# Fitting a nanobody to a charged helical surface of hemerythrin

A surface crowded with charges poses a chemical problem: a binder must displace water from it without stranding a charge or pressing like charges together. This site on hemerythrin, from an Acidimicrobiaceae bacterium, mixed acidic and basic side chains with a few nonpolar ones, mostly on helices.

Target sequence: MDAIELLTGDHDEVRRLFDQFRSASDADNEDQERELQRQIFVELETHTRIEEDVFYPAVKELGVDGLTETVAEGIQEHHVVKVLMREIEDLSDHSVFKAKMTVLIENVEHHAEEEESDIFPQLREHMGQERLDELGDQLAAAK

Starting nanobody: EVQLVESGGGLVQAGGSLRLSCVASGIDFDDYLLAWYRQPPGNERDWVATIFDDFTKYADSVKGRFTVSRDNAKNTLYLQMNSLEPEDTATYYCWDVLNYIWGQGTLVTVSS

Backbone model:
């Protein structure tokens, strides 16, 4: 499994959890909302960590114009997500919890879409399949 | 203020077991995203495990040998380490992921 397939799979798993959260939230199932929130947070911790520790350094090493700035923006998008996650962690007001989870989900979906549209095609063009496979192995080992 | 204190490290023979503890003050562990890291001598800190309530993830190198658990009444996070190998030798840290708070660490040495 190459790096793009692995990270796309992680994005798809998170999207699946977001759909489940939306369903629980629509039904006002507070216990399920919190269970899914905790599961989402574990997935987001893993995904952001492997991107920052393994993926983004490899993307920057390509030396492709604009990718270093795109990576820097991605890191700041991770920071925004983590700020929201921290605010949600100890939040007891259910209506504010729903609102913050909605904003979190929208930010993560936007971030995932930008990686898939802006970074992944550049990797396909410039990195080569053998290096993508190696990077995929490195990402899998970091999970 | 928030403080994390690890304990339970020591010298153990390969194949042995240890249980590490991380005691917290200032936070309630069941509501927080927590992790265990380790730093082998002369190397960078490596991720070991993440826990949020009942949801856990483990690094491949420890999967099946290490288990994270918590005792909320004692506000304590545990790392049960079984089938220890010399490459498990490291200083082990607990980490409050979203508040960026590290403990002081506890040294584990696994002899062959």
């Amino acid at each position: 499994m190459d790096a793009i397939e692995l990270l796309t799979g992680d994005h798809d798993e998170v999207r699946r959890l977001f759909d489940q959260f939306r369903s629980a939230s629509d039904a006002d199932n507070e216990d399920q909302e919190r269970e899914l929130q905790r599961q989402i947070f574990v997935e987001l911790e893993t995904h952001t960590r492997i991107e920052e520790d393994v993926f983004y350094p490899a993307v920057k090493e390509l030396g492709v114009d604009g990718l270093t700035e795109t990576v820097a923006e991605g890191i700041q998008e991770h920071h925004v997500v983590k700020v929201l996650m921290r605010e949600i962690e100890d939040l007891s007001d259910h209506s504010v919890f729903k609102a913050k989870m909605t904003v979190l989900i929208e930010n993560v979906e936007h971030h995932a879409e930008e990686e898939e549209s802006d970074i992944f095609p550049q990797l396909r063009e410039h990195m080569g399949q053998e290096r993508l496979d190696e990077l995929g192995d490195q990402l899998a080992a970091a999970k | 203020e928030v403080q994390l204190v690890e304990s339970g490290g020591g010298l153990v023979q390969a194949g042995g077991s240890l249980r590490l503890s991380c005691v917290a003050s200032g936070i309630d562990f069941d509501d927080y995203l927590l992790a265990w890291y380790r730093q082998p001598p002369g190397n960078e800190r490596d991720w070991v495990a993440t826990i949020f309530d009942d949801f856990t993830k483990y690094a491949d190198s420890v999967k099946g040998r290490f288990t994270v658990s918590r005792d909320n009444a004692k506000n304590t996070l545990y790392l049960q380490m079984n089938s220890l190998e010399p490459e498990d030798t490291a200083t082990y840290y607990c980490w409050d992921v979203l508040n960026y708070i590290w403990g002081q660490g506890t040294l584990v040495t696994v002899s062959s």

All structures and outcomes here were computed, and none was measured in an assay. Residues are numbered sequentially along each chain, not by an antibody scheme. Each mutant was made from, and compared with, the best design so far, called the parent sequence.

## CDR1 and the acidic loop

The predicted interface after Y32D was far less stable. The binder's Tyr32 had rested against the target's Glu89 and Asp90, and aspartate put a third negative charge beside that pair. Repulsion probably compounded the loss of the ring's packing, and the mutation was dropped.

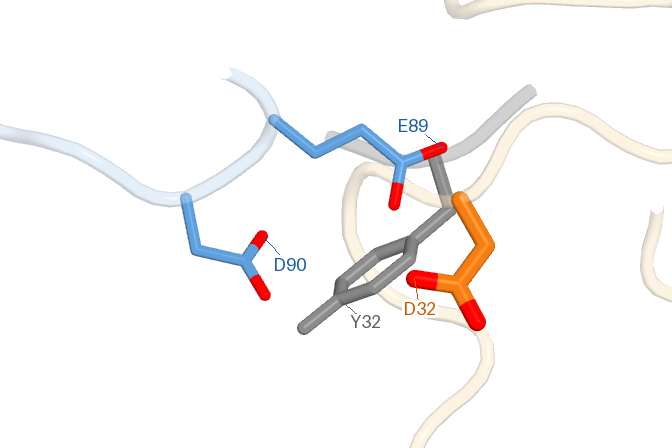
Y32D beside the target's Glu89 and Asp90, with the old side chain gray, the new one orange and target residues blue. Each close-up shows one of several predicted models, with close polar atoms joined by dashes; the text counts only contacts that most of the models share.

## CDR2 along the helix

Modelled binding strength for the F52L mutant was higher than for the parent sequence. The binder's Phe52 had contacted the target's Arg38 and Phe41. Leucine kept both and added Val42, which the binder's Leu33 stopped touching. A smaller, branched hydrocarbon may have fitted this partly nonpolar patch better than a flat ring. F52L was carried forward.

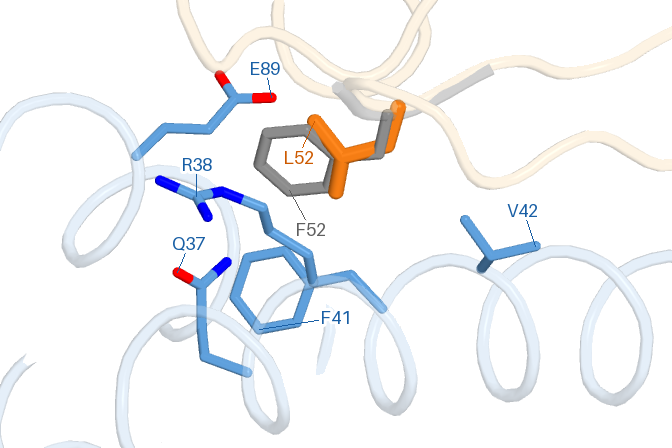
F52L with the target's Arg38, Phe41 and Val42.

As far as predicted binding went, T50G was highly detrimental. The binder's Thr50 had leaned against the target's Glu45 and hydrogen-bonded to it, whereas glycine made no lasting contact. Removing the hydroxyl probably deprived the carboxylate of a partner, and glycine may also have loosened the backbone. Threonine stayed.

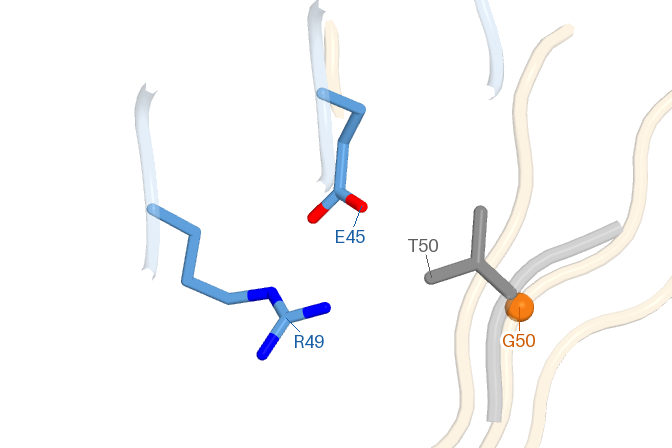
T50G with the target's Glu45 and Arg49.

The computed interaction between the target and the D53T mutant suffered. The binder's Asp53 had formed a salt bridge with the target's Arg38 while lying near the like-charged Glu35. Threonine still touched Arg38 but gave up both charge interactions, suggesting that the attraction had outweighed the repulsion. Aspartate was retained.

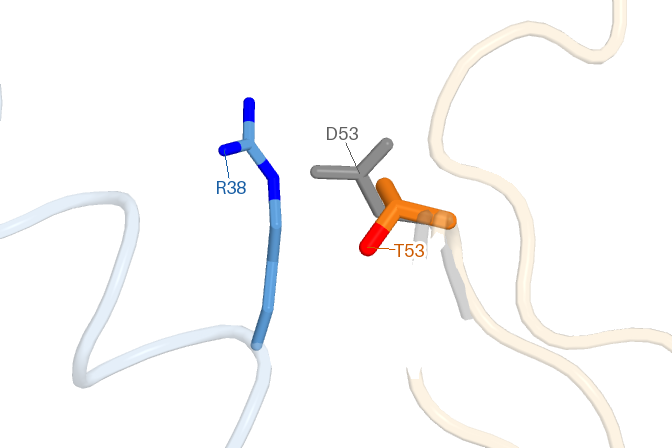
D53T with the target's Arg38.

After T50E, the interface was predicted to be much less stable. Where the binder's Thr50 had hydrogen-bonded to the target's Glu45, glutamate would presumably have set one acid against another. The mutant could not be placed reliably on the target, so its contacts remained unknown, and it was discarded.

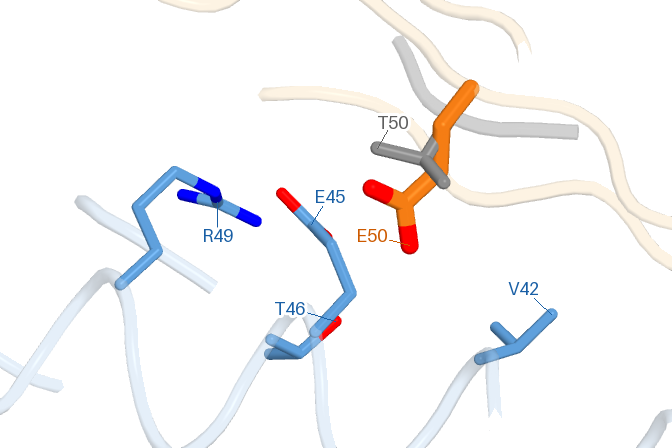
T50E laid onto the earlier design's pose, with the target's Val42, Glu45, Thr46 and Arg49.

## CDR3 and CDR1 around the target's Glu89

Expected binding strength for L98P fell far below that of the parent sequence. In CDR3, Leu98 had nestled among the target's Phe41, Lys82, Met85, Arg86 and Glu89, where even the charged residues offered hydrocarbon stems. No trustworthy arrangement emerged for the mutant, but proline's short reach and constrained backbone were plausible causes. Leucine was kept.

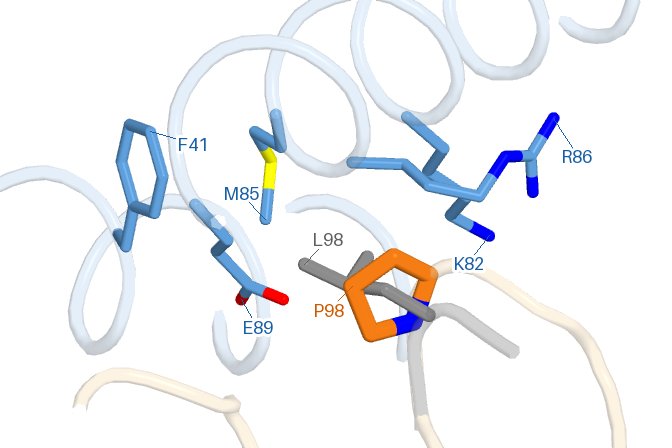
L98P with the target's Phe41, Lys82, Met85, Arg86 and Glu89.

For modelled binding, L33F was strongly detrimental. In CDR1, Leu33 had touched the target's Glu45 and made a backbone hydrogen bond to Glu89. Phenylalanine preserved both and also reached Phe41 and Val42, but the binder's Tyr32 lost its packing with Glu89 and its hydrogen bond to Asp90. The larger ring may have gained contacts at its neighbours' expense, and it was not adopted.

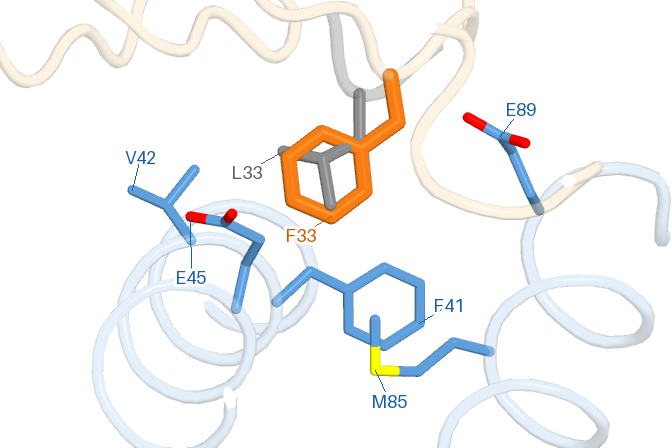
L33F with the target's Phe41, Val42, Glu45 and Glu89.

The predicted interaction suffered badly with N99Y. The binder's Asn99 had lain against the target's Arg86, and tyrosine did likewise while adding a hydrogen bond to Asp90. Next door, however, the binder's Leu98 lost contact with the target's Phe41. The new bond perhaps could not repay the disturbed packing, and asparagine remained.

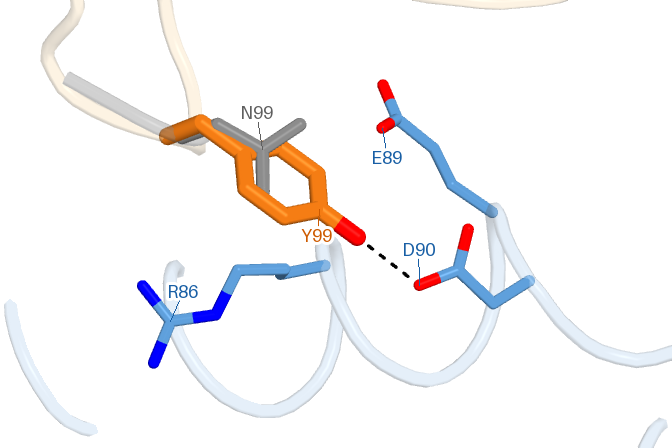
N99Y with the target's Arg86, Glu89 and Asp90.

The modelled interface after L98M was far less stable. Of leucine's partners on the target, methionine kept only Lys82, while picking up Val83. Elsewhere, the salt bridge from the binder's Asp31 to the target's Arg38 disappeared, as did the bond from the binder's Tyr32 to Asp90. A flexible, unbranched chain apparently could not reproduce leucine's fit, and the mutant was set aside.

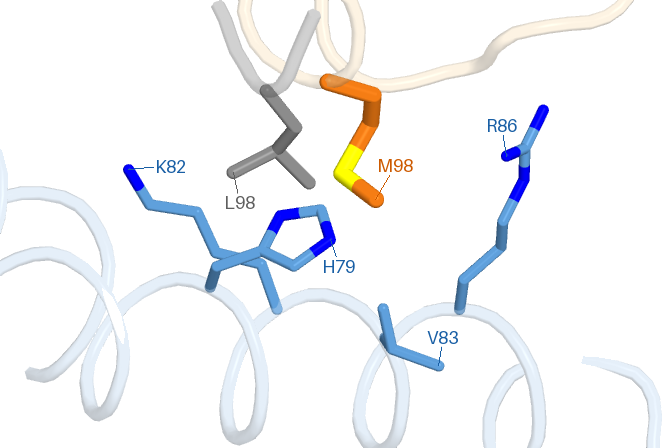
L98M with the old binder laid onto the new pose, showing the target's His79, Lys82, Val83 and Arg86.

## The interface rim and the CDR3 contact patch

Computed binding strength for Y58I was about level with the parent sequence. In CDR2, Tyr58 had only grazed the target's Lys143, and isoleucine made no persistent contact, so there was probably little to lose. The mutation was not carried forward.

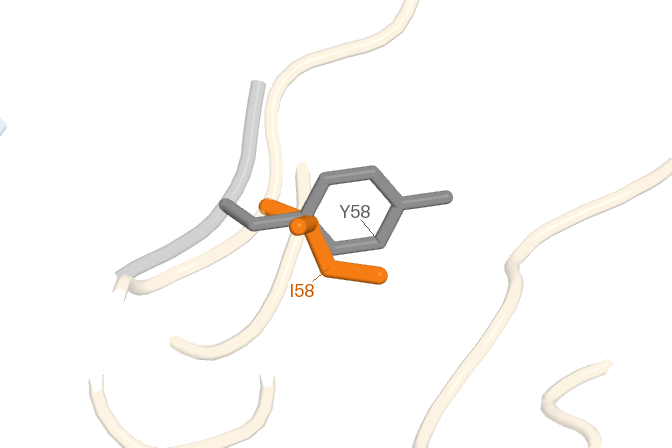
Y58I, with no target residue close enough to be drawn.

In terms of expected binding, L98V was very detrimental. Valine retained leucine's contacts with the target's Lys82, Met85 and Arg86 but lost Phe41 and Glu89. One carbon shorter, it seemed unable to span the patch, and the parent sequence stood.

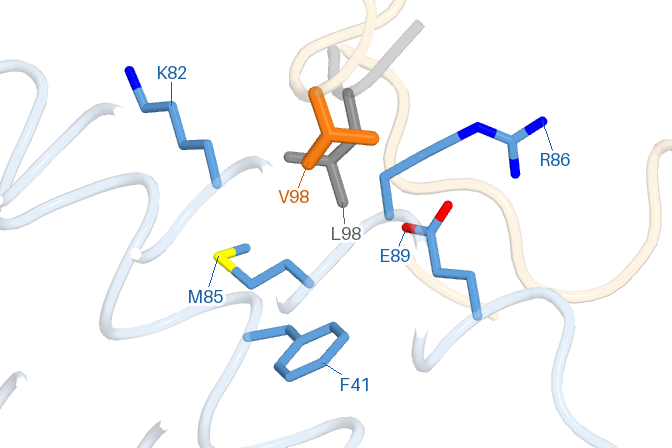
L98V with the target's Phe41, Lys82, Met85, Arg86 and Glu89.

The modelled interaction benefited from A59I. In CDR2, Ala59 had just brushed the target's Lys143, and isoleucine lightly touched both Ala141 and Lys143. Extra nonpolar surface at the rim may have helped, though such faint contacts did not really explain the gain. A59I joined F52L in the parent sequence.

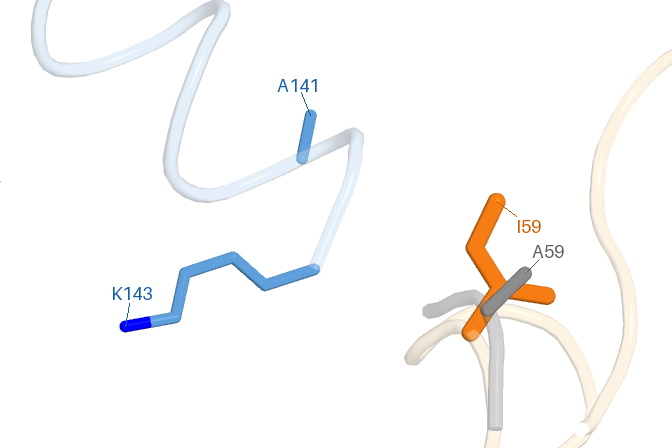
A59I with the target's Ala141 and Lys143.

## Nonpolar side chains of CDR2 and CDR3

The predicted interface after L52M was about as stable as before. Methionine kept leucine's contacts with the target's Arg38 and Phe41 but lost Val42. The binder's Leu33 now reached Phe41 and Val42, which may have compensated. Leu52 stayed in the parent sequence.

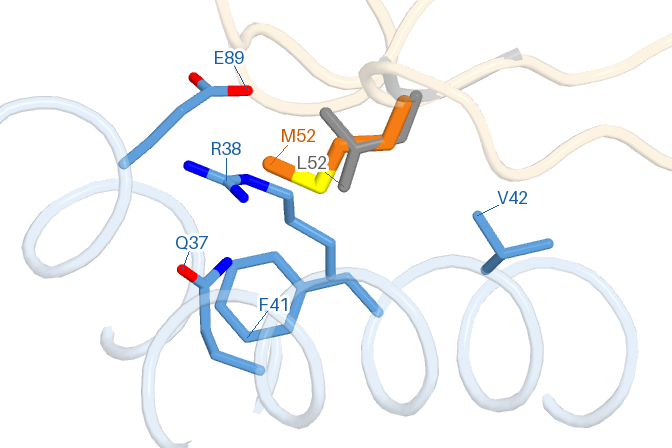
L52M with the target's Arg38, Phe41 and Val42.

Predicted binding strength for F55T was far lower than for the parent sequence. In CDR2, Phe55 had covered the target's Glu35, Arg38 and Gln39. A broad ring can lie across the stems of such polar residues, and threonine was probably too small to do so, although no dependable model of the complex was obtained. Phenylalanine was retained.

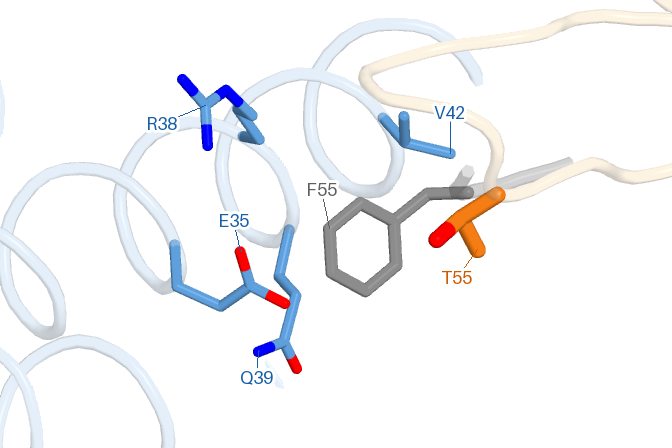
F55T laid onto the earlier design's pose, with the target's Glu35, Arg38, Gln39 and Val42.

As far as computed binding went, L98I was detrimental. Isoleucine kept the target's Lys82 and Arg86, lost Phe41, Met85 and Glu89, and made a backbone hydrogen bond to His79. The nanobody shifted, so that its Tyr37 bonded to the target's Asp53 while CDR1 lost its polar links to Arg38, Glu89 and Asp90. Branching nearer the backbone may have forced this repositioning, and the mutation was dropped.

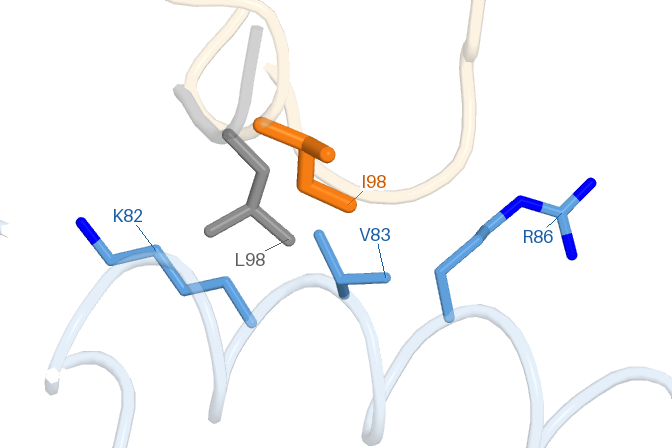
L98I with the old binder laid onto the new pose, showing the target's Lys82, Val83 and Arg86.

## The whole interface

The best design carried F52L and A59I. It was predicted to bind far better than the starting nanobody, and its interface was modelled with confidence.

Final sequence: EVQLVESGGGLVQAGGSLRLSCVASGIDFDDYLLAWYRQPPGNERDWVATILDDFTKYIDSVKGRFTVSRDNAKNTLYLQMNSLEPEDTATYYCWDVLNYIWGQGTLVTVSS

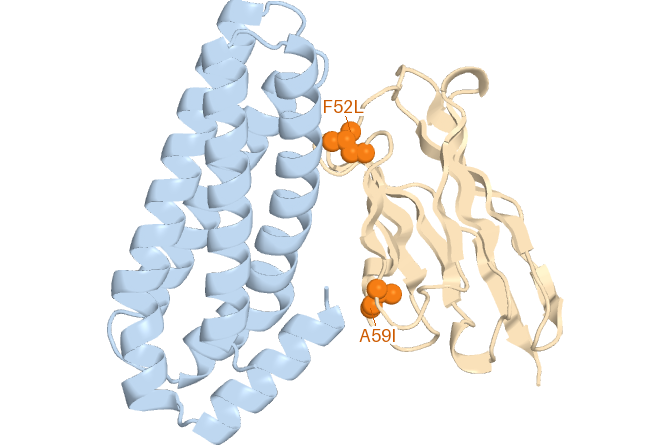
The final complex, with the target pale blue, the binder pale orange and the side chains changed by F52L and A59I as orange spheres.

The predictions favored nonpolar side chains of particular shapes on the binder. Position 98 called for leucine, since proline, methionine, valine and isoleucine all fared worse. Position 52 did best with leucine or methionine against the target's Arg38 and Phe41, position 33 preferred leucine to phenylalanine, and position 55 preferred phenylalanine to threonine. At the rim, isoleucine helped at 59 and made little difference at 58.

Among the binder's polar contacts, the predictions favored Thr50 for the target's Glu45, Asp53 for its Arg38, Tyr32 for its Glu89 and Asp90, and Asn99 for its Arg86. The binder's Trp47 and the salt bridges from its Asp31 and Lys57 also belonged to the modelled interface but went untested. The changes to avoid were new acids facing the target's carboxylates, smaller residues that gave up established contacts, and added rings that disturbed their neighbours.